Designing a minibinder against GrpE

GrpE is the nucleotide exchange factor of the bacterial chaperone DnaK. The site considered here is a mostly helical surface that mixes nonpolar side chains with polar and charged ones.

Target sequence: MAQDIKNEEVEEVQEEEVVKTAEETTPEKSELDLANERADEFENKYLRAHAEMQNIQRRANEERQNLQRYRSQDLAKAILPSLDNLERALAVEGLTDDVKKGLGMVQESLIHALKEEGIEEIAADGEFDHNYHMAIQTLPADDEHPVDTIAQVFQKGYKLHDRILRPAMVVVYN

Starting binder, 77 residues in three helices: QSEEELEEYFKEFKEAFKEALKAKGASDEALEFFEEFLDNMEEAAKKKFKKDGGDSSEEIFAKIFKALEKANKSLSQ

Structure prediction before any mutation:
Amino acid sequence: MAQDIKNEEVEEVQEEEVVKTAEETTPEKSELDLANERADEFENKYLRAHAEMQNIQRRANEERQNLQRYRSQDLAKAILPSLDNLERALAVEGLTDDVKKGLGMVQESLIHALKEEGIEEIAADGEFDHNYHMAIQTLPADDEHPVDTIAQVFQKGYKLHDRILRPAMVVVYN
Amino acid sequence: QSEEELEEYFKEFKEAFKEALKAKGASDEALEFFEEFLDNMEEAAKKKFKKDGGDSSEEIFAKIFKALEKANKSLSQ
Repeated sequence: MAQDIKNEEVEEVQEEEVVKTAEETTPEKSELDLANERADEFENKYLRAHAEMQNIQRRANEERQNLQRYRSQDLAKAILPSLDNLERALAVEGLTDDVKKGLGMVQESLIHALKEEGIEEIAADGEFDHNYHMAIQTLPADDEHPVDTIAQVFQKGYKLHDRILRPAMVVVYN
Repeated sequence: QSEEELEEYFKEFKEAFKEALKAKGASDEALEFFEEFLDNMEEAAKKKFKKDGGDSSEEIFAKIFKALEKANKSLSQ
């Protein structure tokens, strides 16, 4: 038998005969105990839902930041053929100094505008790196031209921040 | 509308820039490559304008156009 209020240290006067033998009793759950367990259950569900909601919001924010960081990717890829055509125009033999200067200014201005948006040329002046370069042709290596170094650039590569838009196409000593 | 304005801009700009290059002695071959350059730029602009409604792509494209106009002015002196 349980009293409504249990005072912890008060020893009960044993004037009544105890009909009940000592037994291992499992206390019955009171309405208060069941309500507390339900409240704990709801709190745990709330905390899990809240944590999940925070994770969803964090992922959404990261996605939005990535979309903004790489917003220029499709346009940049579409512009690369134009950069190639401009370089071909500059490579025509017999250009006057004024034409070379004019086309060169266009090229420099375009490269500068792209750089402001995070688009840069891939460096191709040292060792071949299969992550950044594509070897389209080889030349024999020798003592002055070590194996796996770049001999020349056939087509420039470009990257947007840490993403490769197009690898540099190069000739490699092999 | 806005795409038609873009086409008219490129037509006028291409004509003016080609005339400036011819006046400075550009060969037909150099002019052909430069015309292909401008045509590719126009196609990229039109595709992006149609696809995105011109949000973030318009910002980078506006910077590119401004650079082209500055270079054209310098060339024409």

All structures and binding effects here, however plausible, are computed predictions rather than measurements. Each mutant is built from the best design so far, the incumbent, and compared with it.

What follows from replacing F with L at position 37 and S with M at position 57? Predicted binding is reduced, and the incumbent stays. In the binder's second helix, F37 lies against target S82, N85, L86, V106 and L110, while S57, in the third, has no lasting contact. The mutant cannot be placed reliably, so contacts cannot tell us which replacement is responsible.

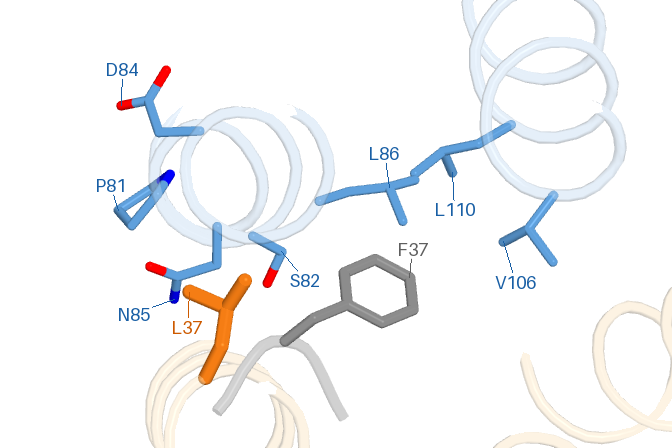
F to L at position 37, with the mutant laid onto the earlier pose near target S82, L86 and V106; the old side chain is gray, the new one orange and the target's residues blue. These views use one predicted model apiece and draw its polar contacts as dashes; the text follows the consensus of the predictions, so the two can differ.

Assume we change S to I at position 56. Is binding predicted to drop? No, it is predicted to rise, and this mutant becomes the incumbent. Neither side chain, early in the third helix, touches the target steadily. Binder K70 gains contact with target M105, and binder I60 leaves target L75. The benefit may be indirect, since these contacts do not explain it.

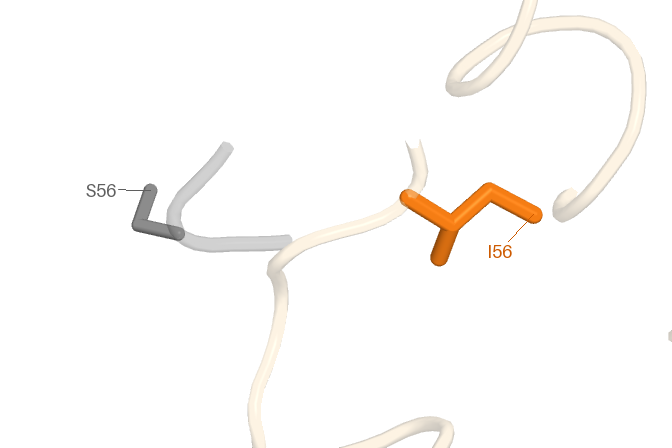
S to I at position 56, with the old binder laid onto the new pose and no target residue close enough to draw.

Would changing E to D at position 36 and I to V at position 64 outcompete the incumbent? Yes, it is predicted to, and both replacements are kept. In the second helix, D36 stays against target N85 and adds a hydrogen bond involving backbone. In the third, V64 touches target L110 as isoleucine did. Shorter side chains may let the helices settle more comfortably, but neither earns the credit alone.

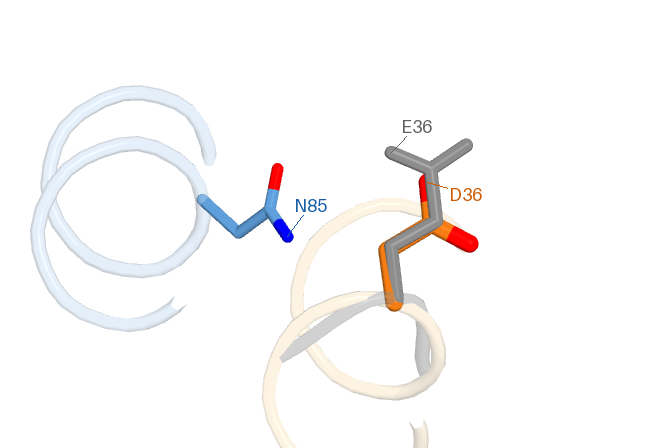
E to D at position 36, beside target N85.

What is the consequence of E to R at position 59 with L to I at position 68? Predicted binding is greatly enhanced, and both third-helix replacements carry forward. Binder E59 only grazed target E117, a like charge. R59 forms a salt bridge with it, although it also sits near the positive target R71. I68 keeps leucine's contact with target V106. The charge reversal is an attractive explanation, but it is not tested alone.

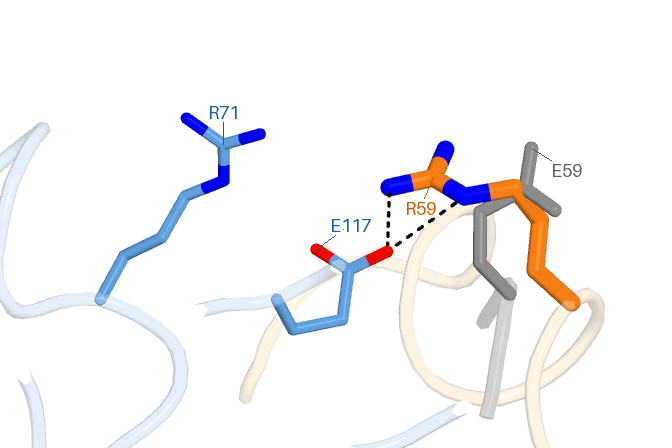
E to R at position 59, with target R71 and E117.

Suppose we introduce A to L at both positions 30 and 44. Is binding expected to fall? Yes, steeply, so the incumbent stands. These second-helix alanines touch target V92 and A78, respectively. L30 also reaches target A89, L95 and L103, and L44 adds target I79. Yet binder F17, L21 and K24 lose their contacts with target V106, L103 and D98. The extra bulk may prop the first helix away.

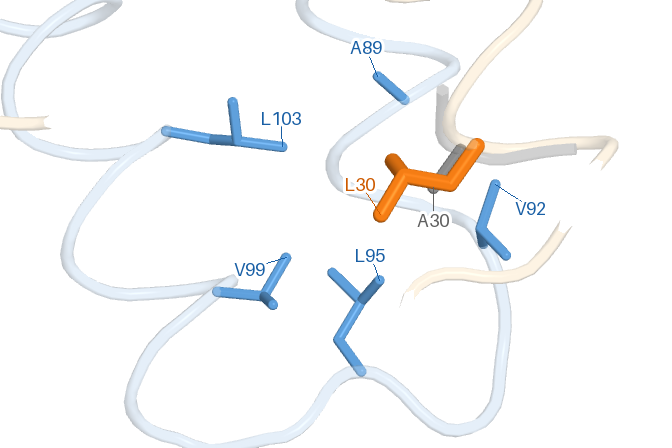
A to L at position 30, among target A89, V92, L95, V99 and L103.

Would a mutant with S to Y at position 27 and D to Y at position 36 beat the incumbent? No, it is predicted to lose by a wide margin. Binder S27, in the first loop, merely brushes target V92, while D36 bonds to target N85. No dependable pose emerges for the mutant. The large rings may be hard to accommodate, though that is a guess.

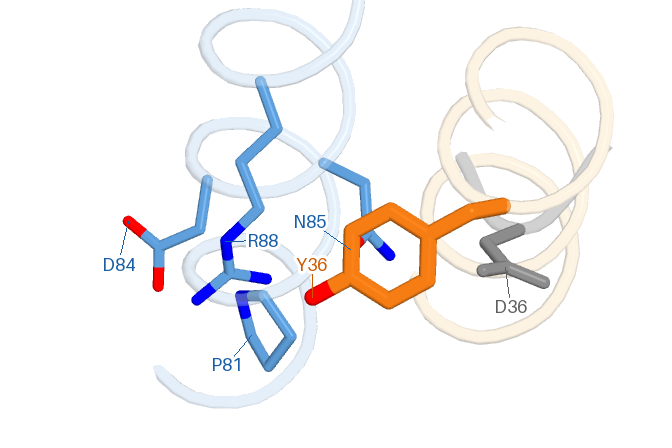
D to Y at position 36, with the mutant laid onto the earlier pose near target P81, D84, N85 and R88.

How does A to E at position 71 affect binding? The prediction is a large reduction, and alanine stays. In the third helix, binder A71 nestles against target G102 and M105. Glutamate touches target M105 and V106 instead. A glycine on a helix leaves room for a small neighbor to approach closely, and a longer, charged side chain probably suits this nonpolar patch poorly.

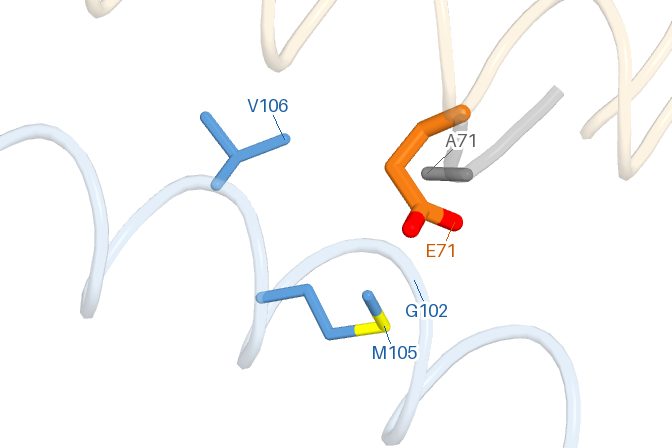
A to E at position 71, with target G102, M105 and V106.

Assume A to W at position 30 and F to N at position 37. Is binding predicted to weaken? Yes, greatly, and neither is kept. Binder A30 rests against target V92, and F37 against target S82, L86 and V106. The mutant has no trustworthy pose. Tryptophan may crowd position 30, as leucine might have, or asparagine may be too polar for its surroundings.

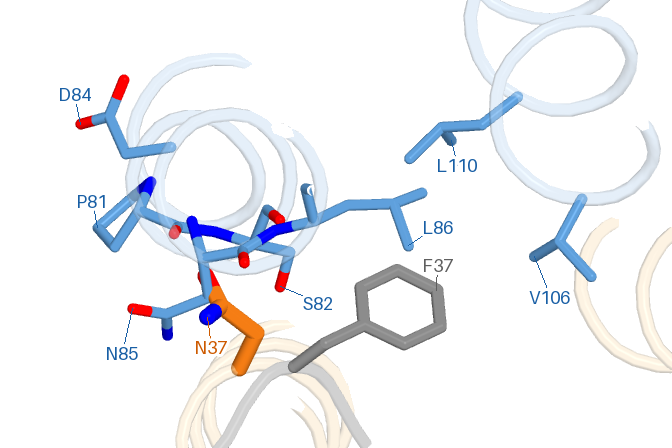
F to N at position 37, with the mutant laid onto the earlier pose near target S82, L86 and V106.

Would A to T at position 44 with K to R at position 48 overtake the incumbent? Plausibly not: they are predicted to be evenly matched, so the incumbent remains. In the second helix, T44 keeps the contact with target A78 and adds a hydrogen bond to its backbone. R48 only skims target D74 and L75, which lysine rested against. A gain and a loss may cancel, or both may matter little.

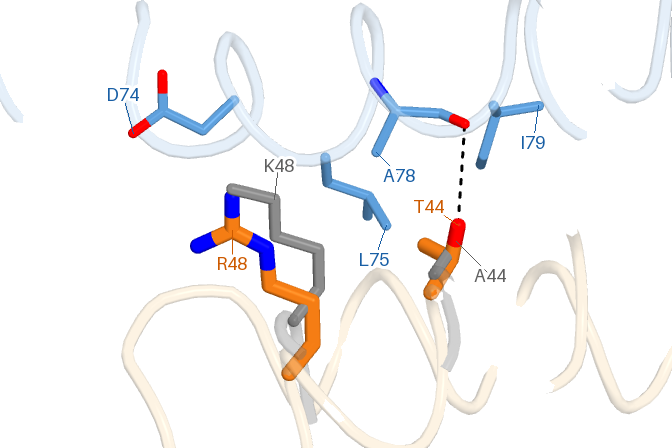
A to T at position 44 and K to R at position 48, with target D74, L75, A78 and I79.

What comes of A to L at position 26 with I to L at position 68? Predicted binding is much reduced, and both are discarded. Binder A26, in the first loop, sits against target V99, whereas L26 just grazes target L95 and V99. L68 still meets target V106. Binder F17, L21 and K24 again lose contacts, perhaps because the bulkier loop shifts the first helix, though restoring L68 may also contribute.

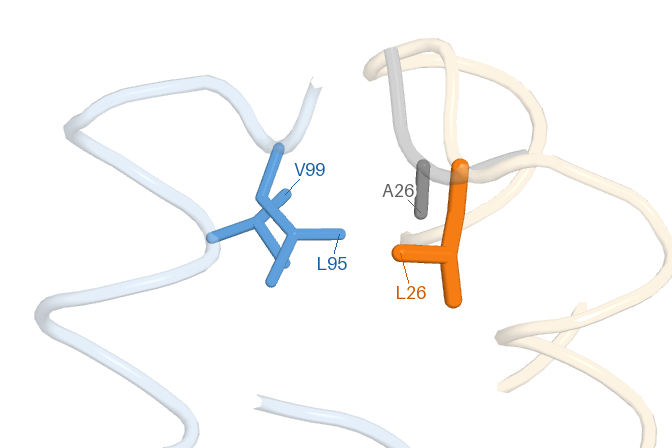
A to L at position 26, near target L95 and V99.

Suppose we make D to V at position 52 and I to Q at position 56. Is binding expected to decline? Yes, sharply, and the incumbent holds. Position 52, in the binder's second loop, makes only glancing contacts either way. Binder I56 by now touches target R71, S72 and E117; glutamine loses S72, and binder I60 leaves target I79 and A113. Isoleucine may seat this helix better than polar serine or glutamine, but the loop replacement clouds the comparison.

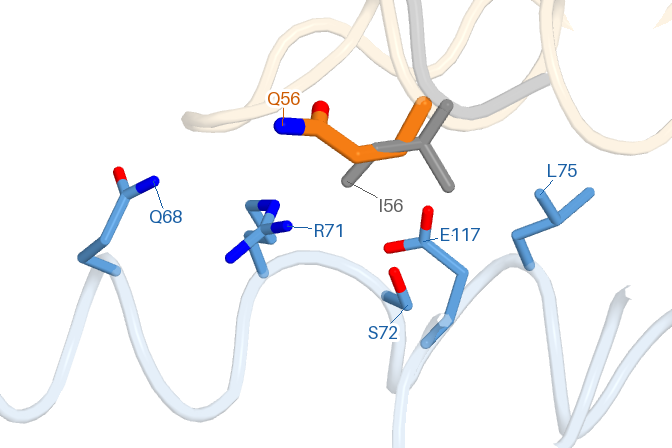
I to Q at position 56, with target Q68, R71, S72, L75 and E117.

Would N to L at position 40 with A to F at position 71 outcompete the incumbent? No, it is predicted to fall far behind. Binder N40, in the second helix, touches target P81 and hydrogen bonds to both side chain and backbone of target S82, which a leucine side chain cannot do. Phenylalanine may also crowd target G102. With no reliable pose, either explanation remains open.

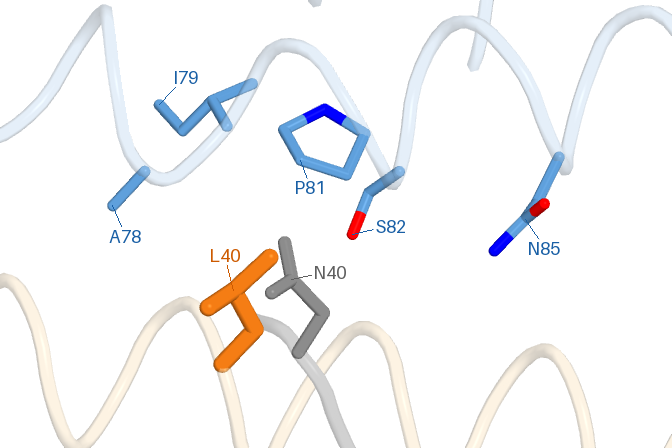
N to L at position 40, with target A78, I79, P81, S82 and N85.

What is the effect of G to D at position 25 with N to V at position 40? Predicted binding is greatly reduced, and neither replacement survives. Binder G25 lies in faint contact with target V99 and may give the first loop the flexibility to turn. Valine, like leucine, removes the polar group at position 40. The pose is again uncertain, so these reasons are tentative.

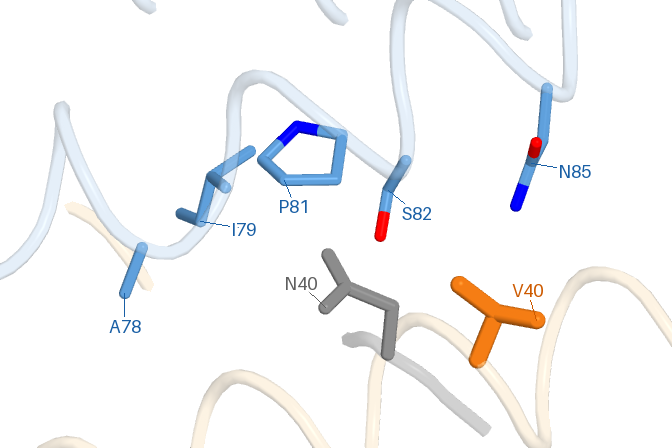
N to V at position 40, with target A78, I79, P81, S82 and N85.

Assume F to V at position 33. Is binding predicted to drop? Yes, by a lot, so phenylalanine stays. Its ring, on the binder's second helix, spans target R88, A89 and V92. Valine touches target N85, R88 and A89 but misses V92, and binder N40 and M41 lose backbone hydrogen bonds with target S82. This spot seems to need the ring's broad surface.

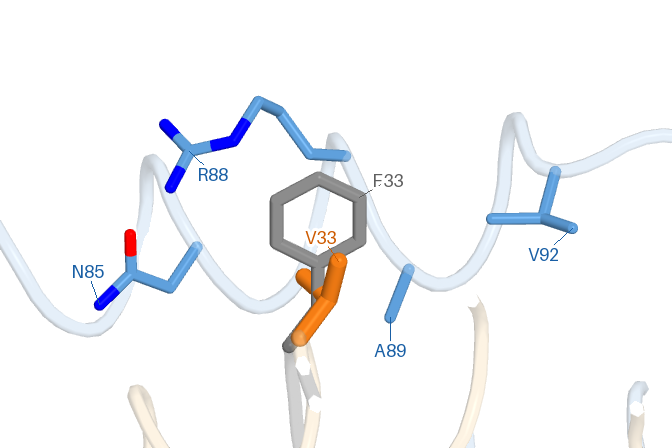
F to V at position 33, with target N85, R88, A89 and V92.

Would F to A at position 37 with S to L at position 74 beat the incumbent? Yes, it is predicted to, and both are kept. Binder A37 no longer reaches target V106 but retains contact with target S82 and L86, including the backbone hydrogen bond with S82. Near the end of the third helix, binder L74 leans on target K101, which serine scarcely reached, perhaps using lysine's hydrocarbon stem. The ring at position 37 is thus dispensable here, although the pairings leave unclear why the leucine and asparagine mutants fared worse.

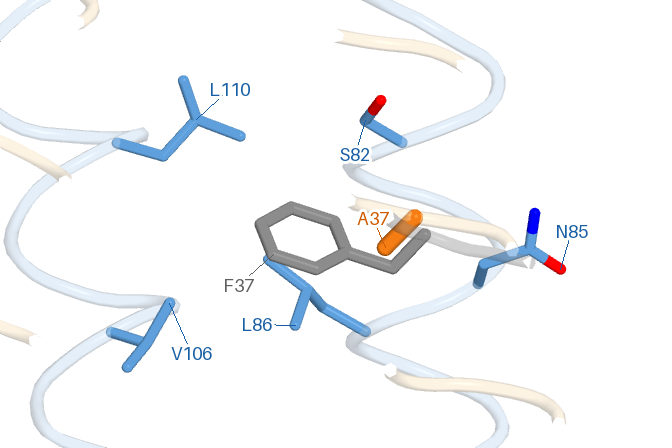
F to A at position 37, with target S82, N85, L86, V106 and L110.

This last mutant is the overall best, predicted to bind far better than the start, with a confidently modelled interface. It carries D36, A37, I56, R59, V64, I68 and L74.

Final sequence: QSEEELEEYFKEFKEAFKEALKAKGASDEALEFFEDALDNMEEAAKKKFKKDGGDISERIFAKVFKAIEKANKLLSQ

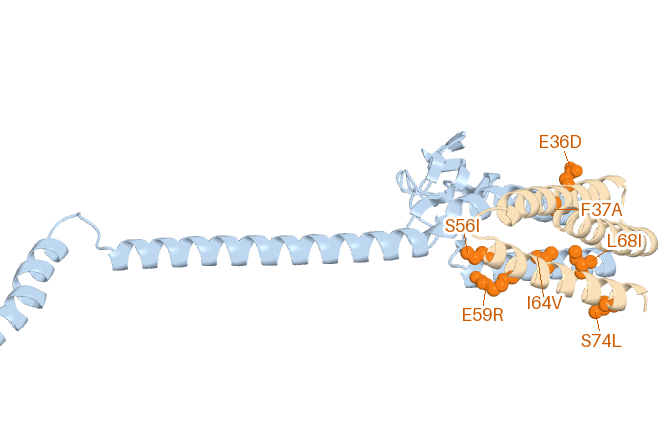
The final complex, with the target pale blue, the binder pale orange and side chains that differ from the start as orange spheres.

The predictions favor a nonpolar center, with binder F17, L21, F34, V64 and I68 covering target L103, V106 and L110, and a broad ring at binder position 33 over target R88, A89 and V92. They favor small side chains at binder positions 26, 30 and 71, facing target V99, V92 and G102, and accept alanine at 37.

Around that center, the favored design has a hydrogen-bonding asparagine at binder position 40 for target A78 and S82, arginine at 59 for target E117, and nonpolar side chains at 56 and 74. Much of this rests on paired replacements. The clearest predicted hazards are glutamate at binder position 71 and shrinking the ring at 33 to valine; adding bulk at close-fitting alanines or making position 40 nonpolar also looks risky.